The nanobody covered a largely hydrophobic surface of its target, an ABC transporter ATP-binding protein from Bacilli. This surface was formed by a loop bearing aromatic side chains, the helix that followed it and several neighboring segments, with a few charged residues among the nonpolar ones.

Target sequence: MSAIIELKDVNLAYTASQTTALEDVNLVIPRGSRTAIVGPNGAGKSSLFKVILGLEKPDTGQVRLLGQEAGLERLIAQKVAYIPQSSQVNWQFPATVFEIVLMGRFAHSKGMFRRPTKADRQIVEQALERLKIADLRHRQIDQLSGGQRQRVFLARALAQEAELYLMDEPLAGIDQATEIMIMDMLKEFQCEGKTSIVIHHDLTTLDAYFDHLVWLHKHVIDSGPMDETLTSENYQATYGIGNGLFLGNAKGGSHV

Starting nanobody sequence: EVQLVESGGGLVQPGGSLTLSCAASGFTKNDLGMAWYRQAPGKKRELVAGISLLGGTKYDDSVKGRFTISRDNAKNSVYLQMNSLRAEDTAVYYCARVYLGILGKPYEVWGQGTLVTVSS

The predicted pose of the binder on its target:
């Protein structure tokens, strides 16, 4: 019913490369959804996340997050968590698992580091236990597998206690046990009234993992409930011709 | 943001010792800690030692047992104690503050560097 994200007529171009990233984006994402964003490479998926995170200012249009248009920088820092794709994190610095997860507690401050409170430590410990990495708390992050690193970033997001979770291909290149854990966590977020938005590439898992879908190719082709929006027509309009069999059936079946 | 100020470089004989120091102001959110890097002529800048926000340390294999990184929170300073110096330790040494960007990528803010020369 209520929206967590509302974008109205959002446009973004990168002047240096003269690349149009987003064109007349109109998008509403419901609170409490598990939303997938899909589209081809270059469709603007990462640029959309950067706009939501306040890392790119749109050239035109309106951005409303969590019901607000003003004060977005503080709102994002406190209420929005970002989980990067594991393969994009290259660590040589000796940060430990505990230290990375603890950073979630400092998302609300712009100041000097303060010592963790007893409550902060308990929240961090609970996050480590939830993602089954408490035994790794003193390990340095460069000593971890990709799946373990992904769990560390998820634990940091849990420790932040955000309301909106943005994930960039969180399932790419990780083990099956971690994939199941991530998807179970997204369902738990939903049960708590929290919202997750995932850039996702595997179209065959959409209806198993998500309840809301956004088709993006510089603008929103379509968005809505998964059972109404996962269609051959939307696939064709988003990815172009010649790949209707990608979803297993050229007719799209009833709802695929 | 306050610039990083290194000191303590110079000329020493093989087998000698030297202490590098780096004055830094407070920590901010997204701080991961501080590190020493070095760059020899014609080579890439490489990590020598790092110290995380809560005190975890890491050393390049070539300096383990000879170099010690430490931090003095009261003086807001980080140090590199270099013992048993060798000719191959000759390089410009850089202090860095290491941060974690919002997209999850670490990045460094560098000092200007201090030259260490180890020769007879």
């Amino acid at each position: 019913m209520s929206a967590i994200i509302e974008l109205k007529d959002v446009n973004l171009a990168y002047t240096a490369s003269q690349t149009t990233a987003l064109e007349d984006v109109n998008l509403v994402i419901p609170r409490g959804s598990r939303t997938a964003i899909v589209g081809p490479n270059g469709a603007g998926k990462s640029s959309l996340f950067k706009v939501i995170l306040g890392l790119e200012k749109p050239d035109t249009g309106q951005v409303r997050l969590l019901g607000q248009e003003a004060g977005l920088e503080r709102l994002i820092a406190q209420k929005v968590a970002y989980i990067p794709q594991s393969s994009q994190v290259n660590w040589q610095f000796p940060a430990t698992v505990f230290e990375i997860v603890l950073m979630g507690r400092f998302a609300h401050s712009k100041g000097m580091f303060r010592r963790p409170t007893k409550a902060d430590r308990q929240i961090v410990e609970q996050a480590l236990e939830r993602l089954k990495i408490a035994d790794l708390r003193h390990r340095q992050i460069d000593q971890l597998s990709g799946g373990q690193r992904q769990r560390v970033f998820l634990a940091r997001a849990l420790a932040q206690e955000a309301e909106l979770y943005l994930m960039d291909e969180p399932l790419a290149g990780i083990d099956q046990a971690t994939e199941i854990m991530i998807m179970d966590m997204l369902k738990e977020f939903q049960c708590e009234g929290k919202t997750s938005i995932v850039i996702h590439h595997d179209l065959t898992t959409l209806d198993a993992y998500f309840d809301h879908l956004v088709w993006l190719h510089k603008h929103v082709i379509d968005s809505g409930p998964m059972d109404e929006t996962l269609t051959s027509e939307n696939y064709q309009a988003t990815y172009g011709i010649g790949n209707g069999l990608f979803l297993g059936n050229a007719k799209g079946g009833s709802h695929v | 943001e306050v610039q990083l100020v290194e000191s303590g470089g110079g000329l020493v004989q093989p087998g000698g010792s030297l202490t590098l120091s780096c004055a830094a102001s407070g920590f901010t959110k997204n701080d991961l800690g501080m590190a020493w890097y070095r760059q020899a002529p014609g080579k890439k800048r490489e990590l020598v030692a790092g110290i995380s926000l809560l005190g975890g340390t890491k050393y390049d294999d070539s300096v383990k047992g000879r170099f010690t990184i430490s931090r003095d929170n009261a003086k807001n300073s980080v140090y590199l104690q270099m013992n048993s110096l060798r000719a191959e330790d000759t390089a410009v040494y850089y202090c860095a503050r290491v941060y974690l960007g919002i997209l999850g990528k670490p990045y460094e803010v560098w000092g200007q560097g201090t030259l260490v020369t180890v020769s007879s």

Residues were numbered sequentially along each chain, without an antibody numbering scheme. All structures and effects described here were computed, and none was measured in an experiment.

In the starting model, the binder's CDR1 lay against target Trp91, Phe93 and Met103. CDR2 formed hydrogen bonds with target Glu99 and a salt bridge with Asp142, while CDR3 stretched from target Trp91 to Leu55 and Tyr82. Each variant was compared with the working design, the highest-ranked sequence up to that point.

The first design carried T57Q in CDR2, where the threonine only grazed target Pro94 and Gln140. Predicted binding was essentially unchanged. Glutamine made the same marginal contacts, so its extra length apparently offered nothing, and threonine was retained.

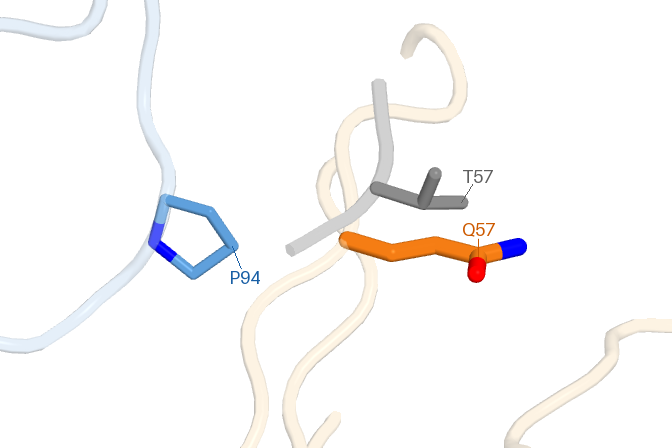
T57Q near target Pro94, with the old side chain in gray, the new one in orange and the target in blue. The close-ups each come from a single predicted structure, whose polar contacts are dashed; the text goes by what most predictions agree on, which may be fewer bonds.

The substitution S52K replaced a CDR2 serine that was hydrogen-bonded to target Glu99. Computed binding went down sharply. No reliable model of the complex was obtained. Although lysine can pair with glutamate, its long side chain probably could not fit the space that serine occupied.

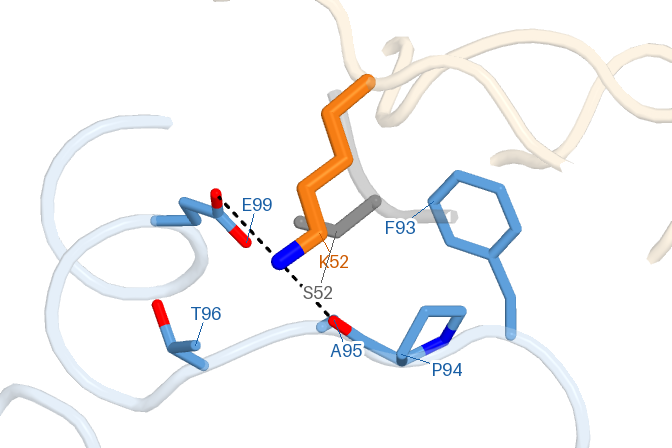
S52K with target Phe93, Pro94, Ala95, Thr96 and Glu99.

Further along CDR2, G56W was made at a glycine that had only faint contact with target Pro94. Predicted binding was improved. The tryptophan rested against target Thr96 and His138, and its broad ring presumably covered surface that glycine had left exposed. G56W entered the working design.

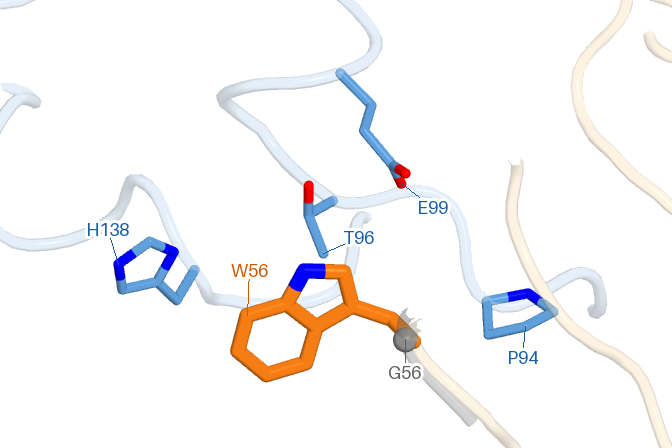
G56W with target Pro94, Thr96, Glu99 and His138.

With S52M, the serine bonded to target Glu99 was exchanged for a flexible, uncharged residue. The predicted effect was strongly negative, and the binder could not be placed with confidence. Methionine and lysine differ in charge but are both long and lack a hydroxyl, which suggested that size or the lost hydrogen bond was responsible.

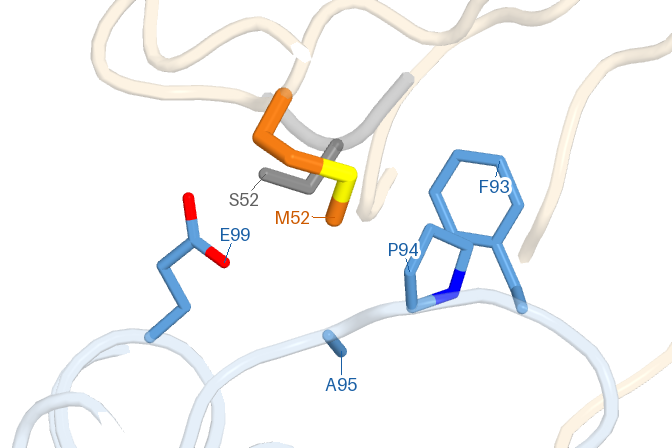
S52M with target Phe93, Pro94, Ala95 and Glu99.

In CDR1, L32V shortened a leucine that lay against target Trp91, Phe93 and Met103. This substitution was expected to reduce affinity. Valine kept the latter two contacts but no longer reached Trp91. Binder Lys29 also lost contact with target Phe106, as did binder Leu53 with target Phe113, so poorer filling of this site may have loosened the surrounding interface.

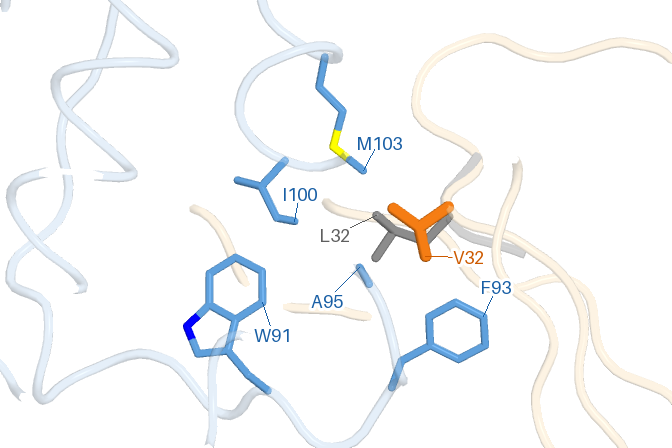
L32V among target Trp91, Phe93, Ala95, Ile100 and Met103.

The L54N design altered a CDR2 leucine that contacted target Phe98 and Glu99 and bonded to the latter through its backbone. Predicted binding was greatly reduced. Asparagine preserved the backbone bond and added a hydrogen bond to Glu99, but the Phe98 contact disappeared, along with that between binder Leu53 and target Phe113. The new polar bond, formed in competition with water, probably could not compensate for the lost hydrophobic packing.

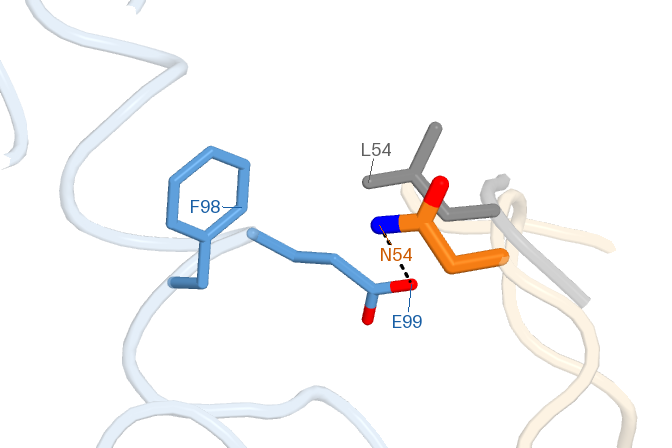
L54N beside target Phe98 and Glu99.

N30I was introduced in CDR1, where the asparagine just brushed target Met103. Computed binding went up. Isoleucine settled against target Met103, Phe106, Phe113 and Pro116, a nonpolar patch likely to suit a hydrocarbon better than an amide. Binder Leu32 also gained contact with target Ala95, and binder Leu100 with target Arg156, while binder Lys29 and Leu53 parted from target Phe106 and Phe113, respectively. N30I was carried forward with G56W.

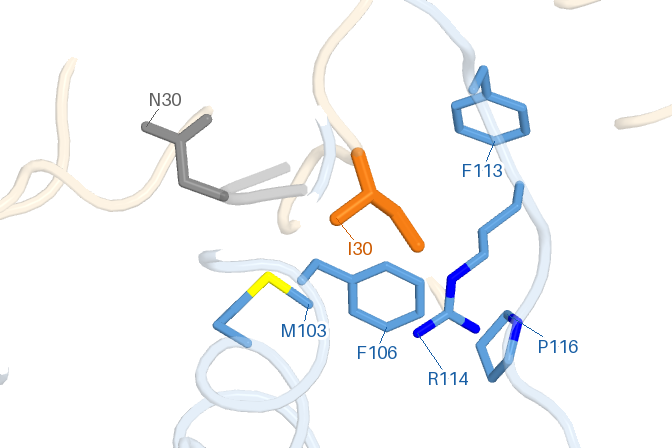
N30I with target Met103, Phe106, Phe113 and Pro116, the earlier binder superimposed on the new pose.

M34G removed a CDR1 side chain that had little contact with the target beyond a glancing one with Phe93. The predicted effect was negative and large. Glycine made no lasting contact, and the binder shifted. Its Leu32 left target Phe93 and Ala95, and its Lys58 lost a hydrogen bond to the backbone of target Gln92, although its Leu103 now reached target Leu53. This methionine usually points into the core of a nanobody, so it may have supported CDR1 from within.

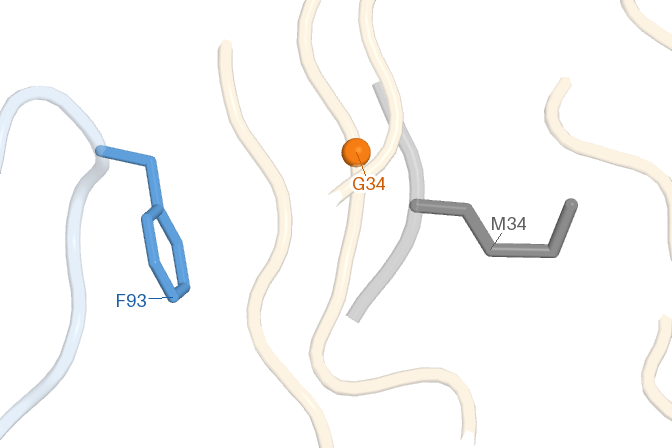
M34G near target Phe93.

In CDR3, G104I replaced a glycine that lay just within reach of target Trp91, Phe153 and Arg156. Computed binding fell steeply. The binder adopted a different pose, in which isoleucine met target Tyr82, Pro84 and Val89. The original arrangement probably needed either the small size of glycine or its backbone freedom.

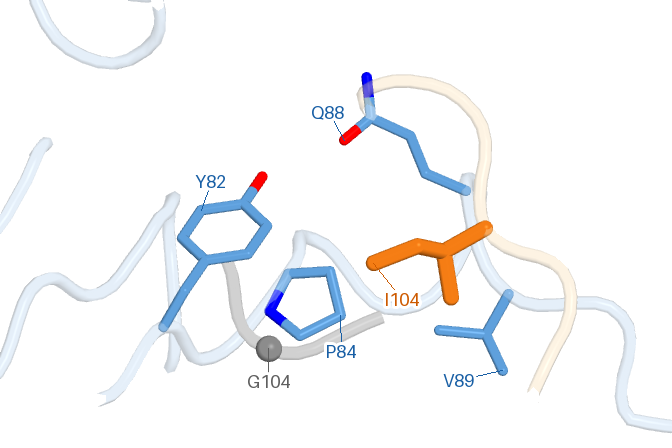
G104I with target Tyr82, Pro84, Gln88 and Val89, the earlier binder superimposed on the new pose.

At the adjacent position, L103W enlarged a leucine that rested on target Leu55 and Tyr82. The change was expected to reduce affinity substantially. Tryptophan kept both partners and added target Lys50, so the contacts alone did not explain the result.

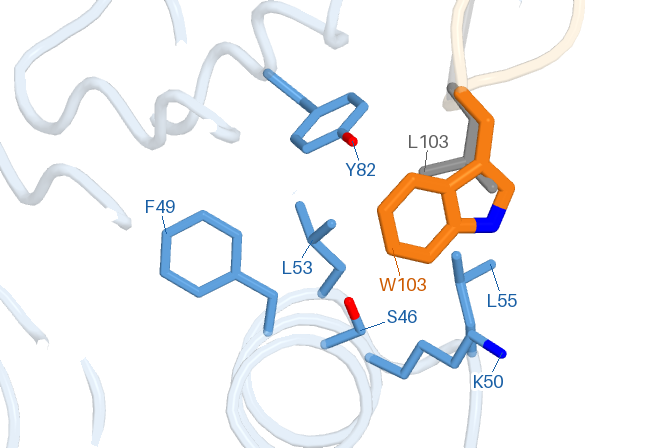
L103W with target Lys50, Leu53, Leu55 and Tyr82.

L32M returned to the CDR1 leucine, which by then touched target Trp91, Phe93, Ala95 and Met103. Predicted binding was much reduced, and no dependable pose emerged. Methionine resembles leucine in size and hydrophobicity, so the site may have depended on leucine's particular branched shape.

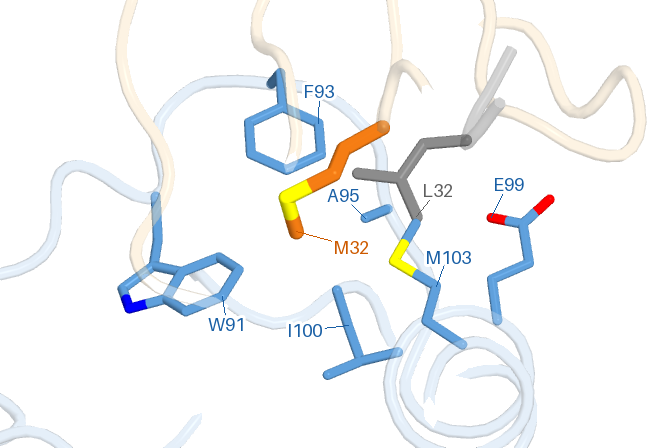
L32M among target Trp91, Phe93, Ala95 and Met103.

E108R reversed the charge of a CDR3 residue that had no persistent contact with the target. The predicted effect was positive. Arginine formed a hydrogen bond to the backbone of target Trp91, plausibly because it is longer than glutamate and can donate to a carbonyl oxygen. Binder Tyr37 bonded to the backbone of target Gln92 as binder Lys58 released it, and binder Ser52 came up against target Phe93 and Pro94. The working design became N30I+G56W+E108R.

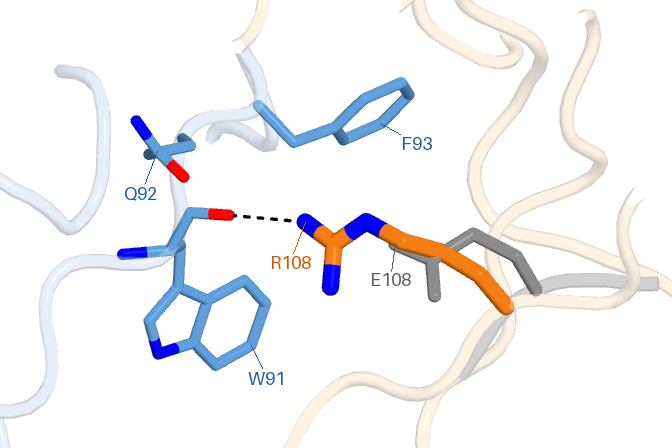
E108R beside target Trp91, Gln92 and Phe93.

S52M was tested again in this background, where the serine touched target Phe93 and Pro94 as well as bonding to Glu99. Computed binding once more went down markedly. Methionine contacted all three residues, but the serine's hydrogen bond was gone, as was the backbone bond from binder Leu54 to target Glu99. Several other contacts were gained or lost. The larger side chain appeared to disturb the way CDR2 held the glutamate.

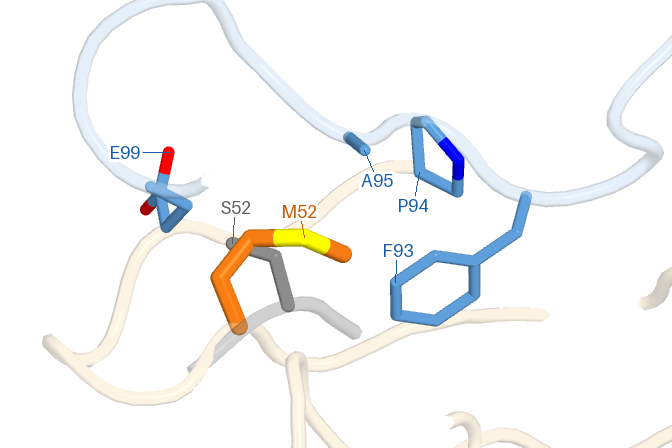
S52M in the later background, with target Phe93, Pro94, Ala95 and Glu99.

The G104V design placed valine at the CDR3 glycine, which lightly touched target Pro84, Trp91, Phe153 and Arg156. A large reduction in binding was predicted, and the complex could not be modelled reliably. Like isoleucine, valine branches close to the backbone, and the result was again consistent with a need for little bulk or a flexible backbone here.

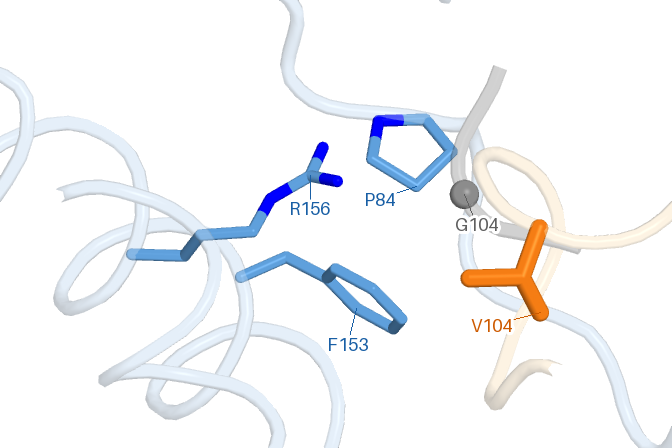
G104V superimposed on the earlier design's pose, with target Pro84, Phe153 and Arg156.

F27Y added a hydroxyl to a CDR1 ring that leaned on target Phe113. Predicted binding stayed about level. Tyrosine made no stable contact with the target, which suggested that this ring pairing contributed little. The working design kept phenylalanine.

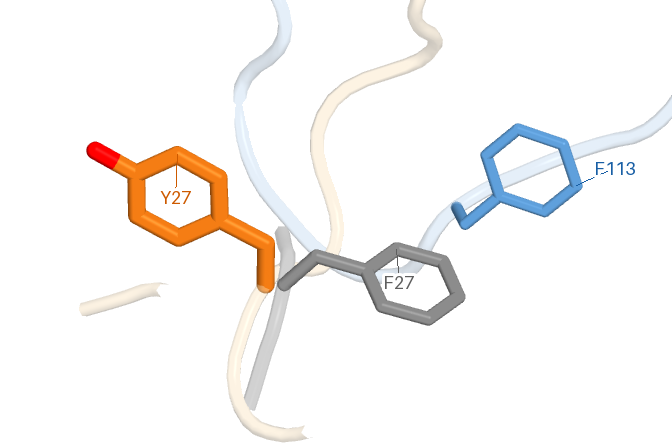
F27Y near target Phe113.

L32F put an aromatic ring in place of the leucine, which now contacted target Phe93, Ala95 and Met103. The predicted effect was strongly negative. Phenylalanine touched these residues and also target Trp91, Glu99 and Ile100, while binder Ser52 lost contact with target Pro94. The added contacts may have reflected crowding. Together with the valine and methionine variants, this pointed to a site selective for shape as well as hydrophobicity.

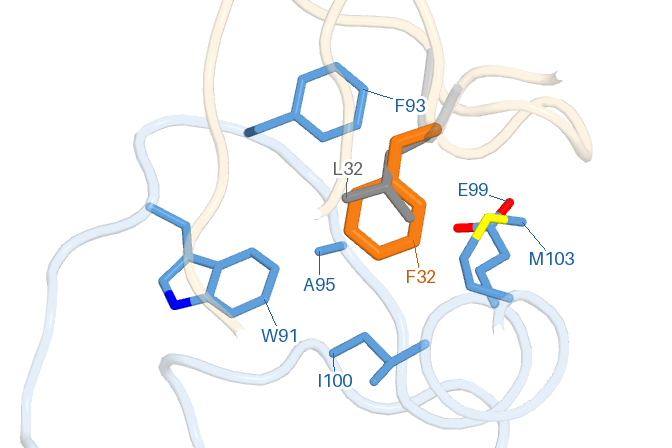
L32F among target Trp91, Phe93, Ala95, Glu99, Ile100 and Met103.

G55M gave a side chain to a CDR2 glycine that only skimmed target Glu99. Computed binding hardly moved. Methionine was just as marginal a partner for the glutamate and probably faced the solvent, while binder Ser52 lost its contact with target Pro94. The substitution was not adopted.

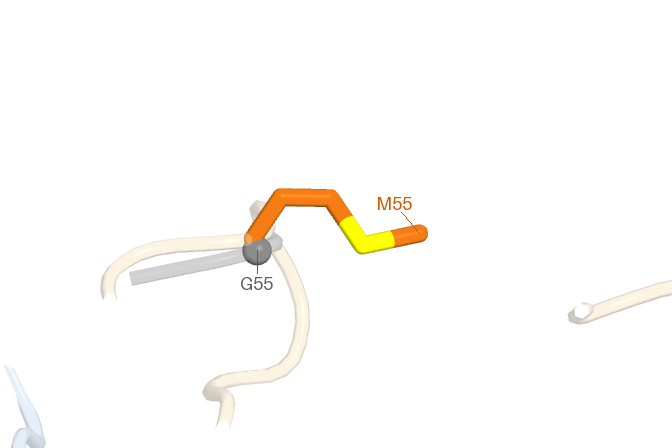
G55M, with no target residue near enough to be drawn.

The best design overall was N30I+G56W+E108R. Its predicted binding was greatly improved over that of the starting nanobody, and its interface was modelled with confidence.

Final nanobody sequence: EVQLVESGGGLVQPGGSLTLSCAASGFTKIDLGMAWYRQAPGKKRELVAGISLLGWTKYDDSVKGRFTISRDNAKNSVYLQMNSLRAEDTAVYYCARVYLGILGKPYRVWGQGTLVTVSS

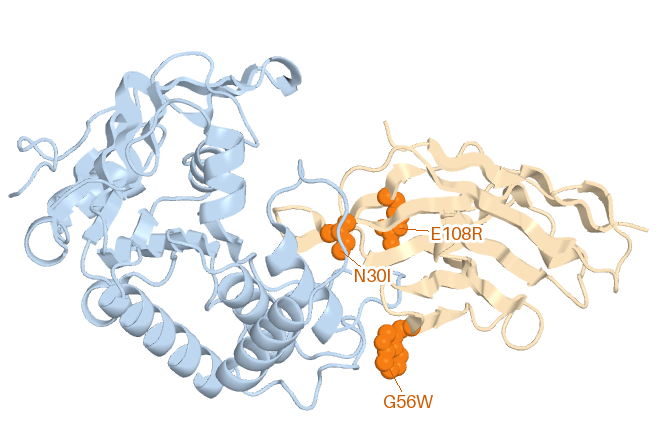
The final complex, with the target in pale blue, the binder in pale orange and the side chains introduced by N30I+G56W+E108R as orange spheres.

The predictions favored a binder that covered target Trp91, Phe93 and Met103 with closely fitting nonpolar side chains. Binder Leu32 was preferred to every replacement tried, and was accompanied by Ala35, Val98, Leu100 and Pro106, which were not varied. Around target Glu99 and Phe98, the favored binder residues were a small hydrogen-bonding serine at 52 and a hydrophobic leucine at 54. In CDR3, leucine was favored at 103, against target Leu55 and Tyr82, with glycine at 104.

Around this core, predicted affinity benefited from an aliphatic side chain at binder position 30 against target Met103 and Phe106, a large aromatic at 56 against target Thr96 and His138, and a long hydrogen-bond donor at 108 reaching the backbone of target Trp91. The substitutions tried at binder positions 27, 55 and 57 made little difference. The predictions argued against adding bulk at binder positions 52, 103 or 104, reshaping Leu32, making position 54 polar, or removing the side chain of Met34, even where such changes created new contacts.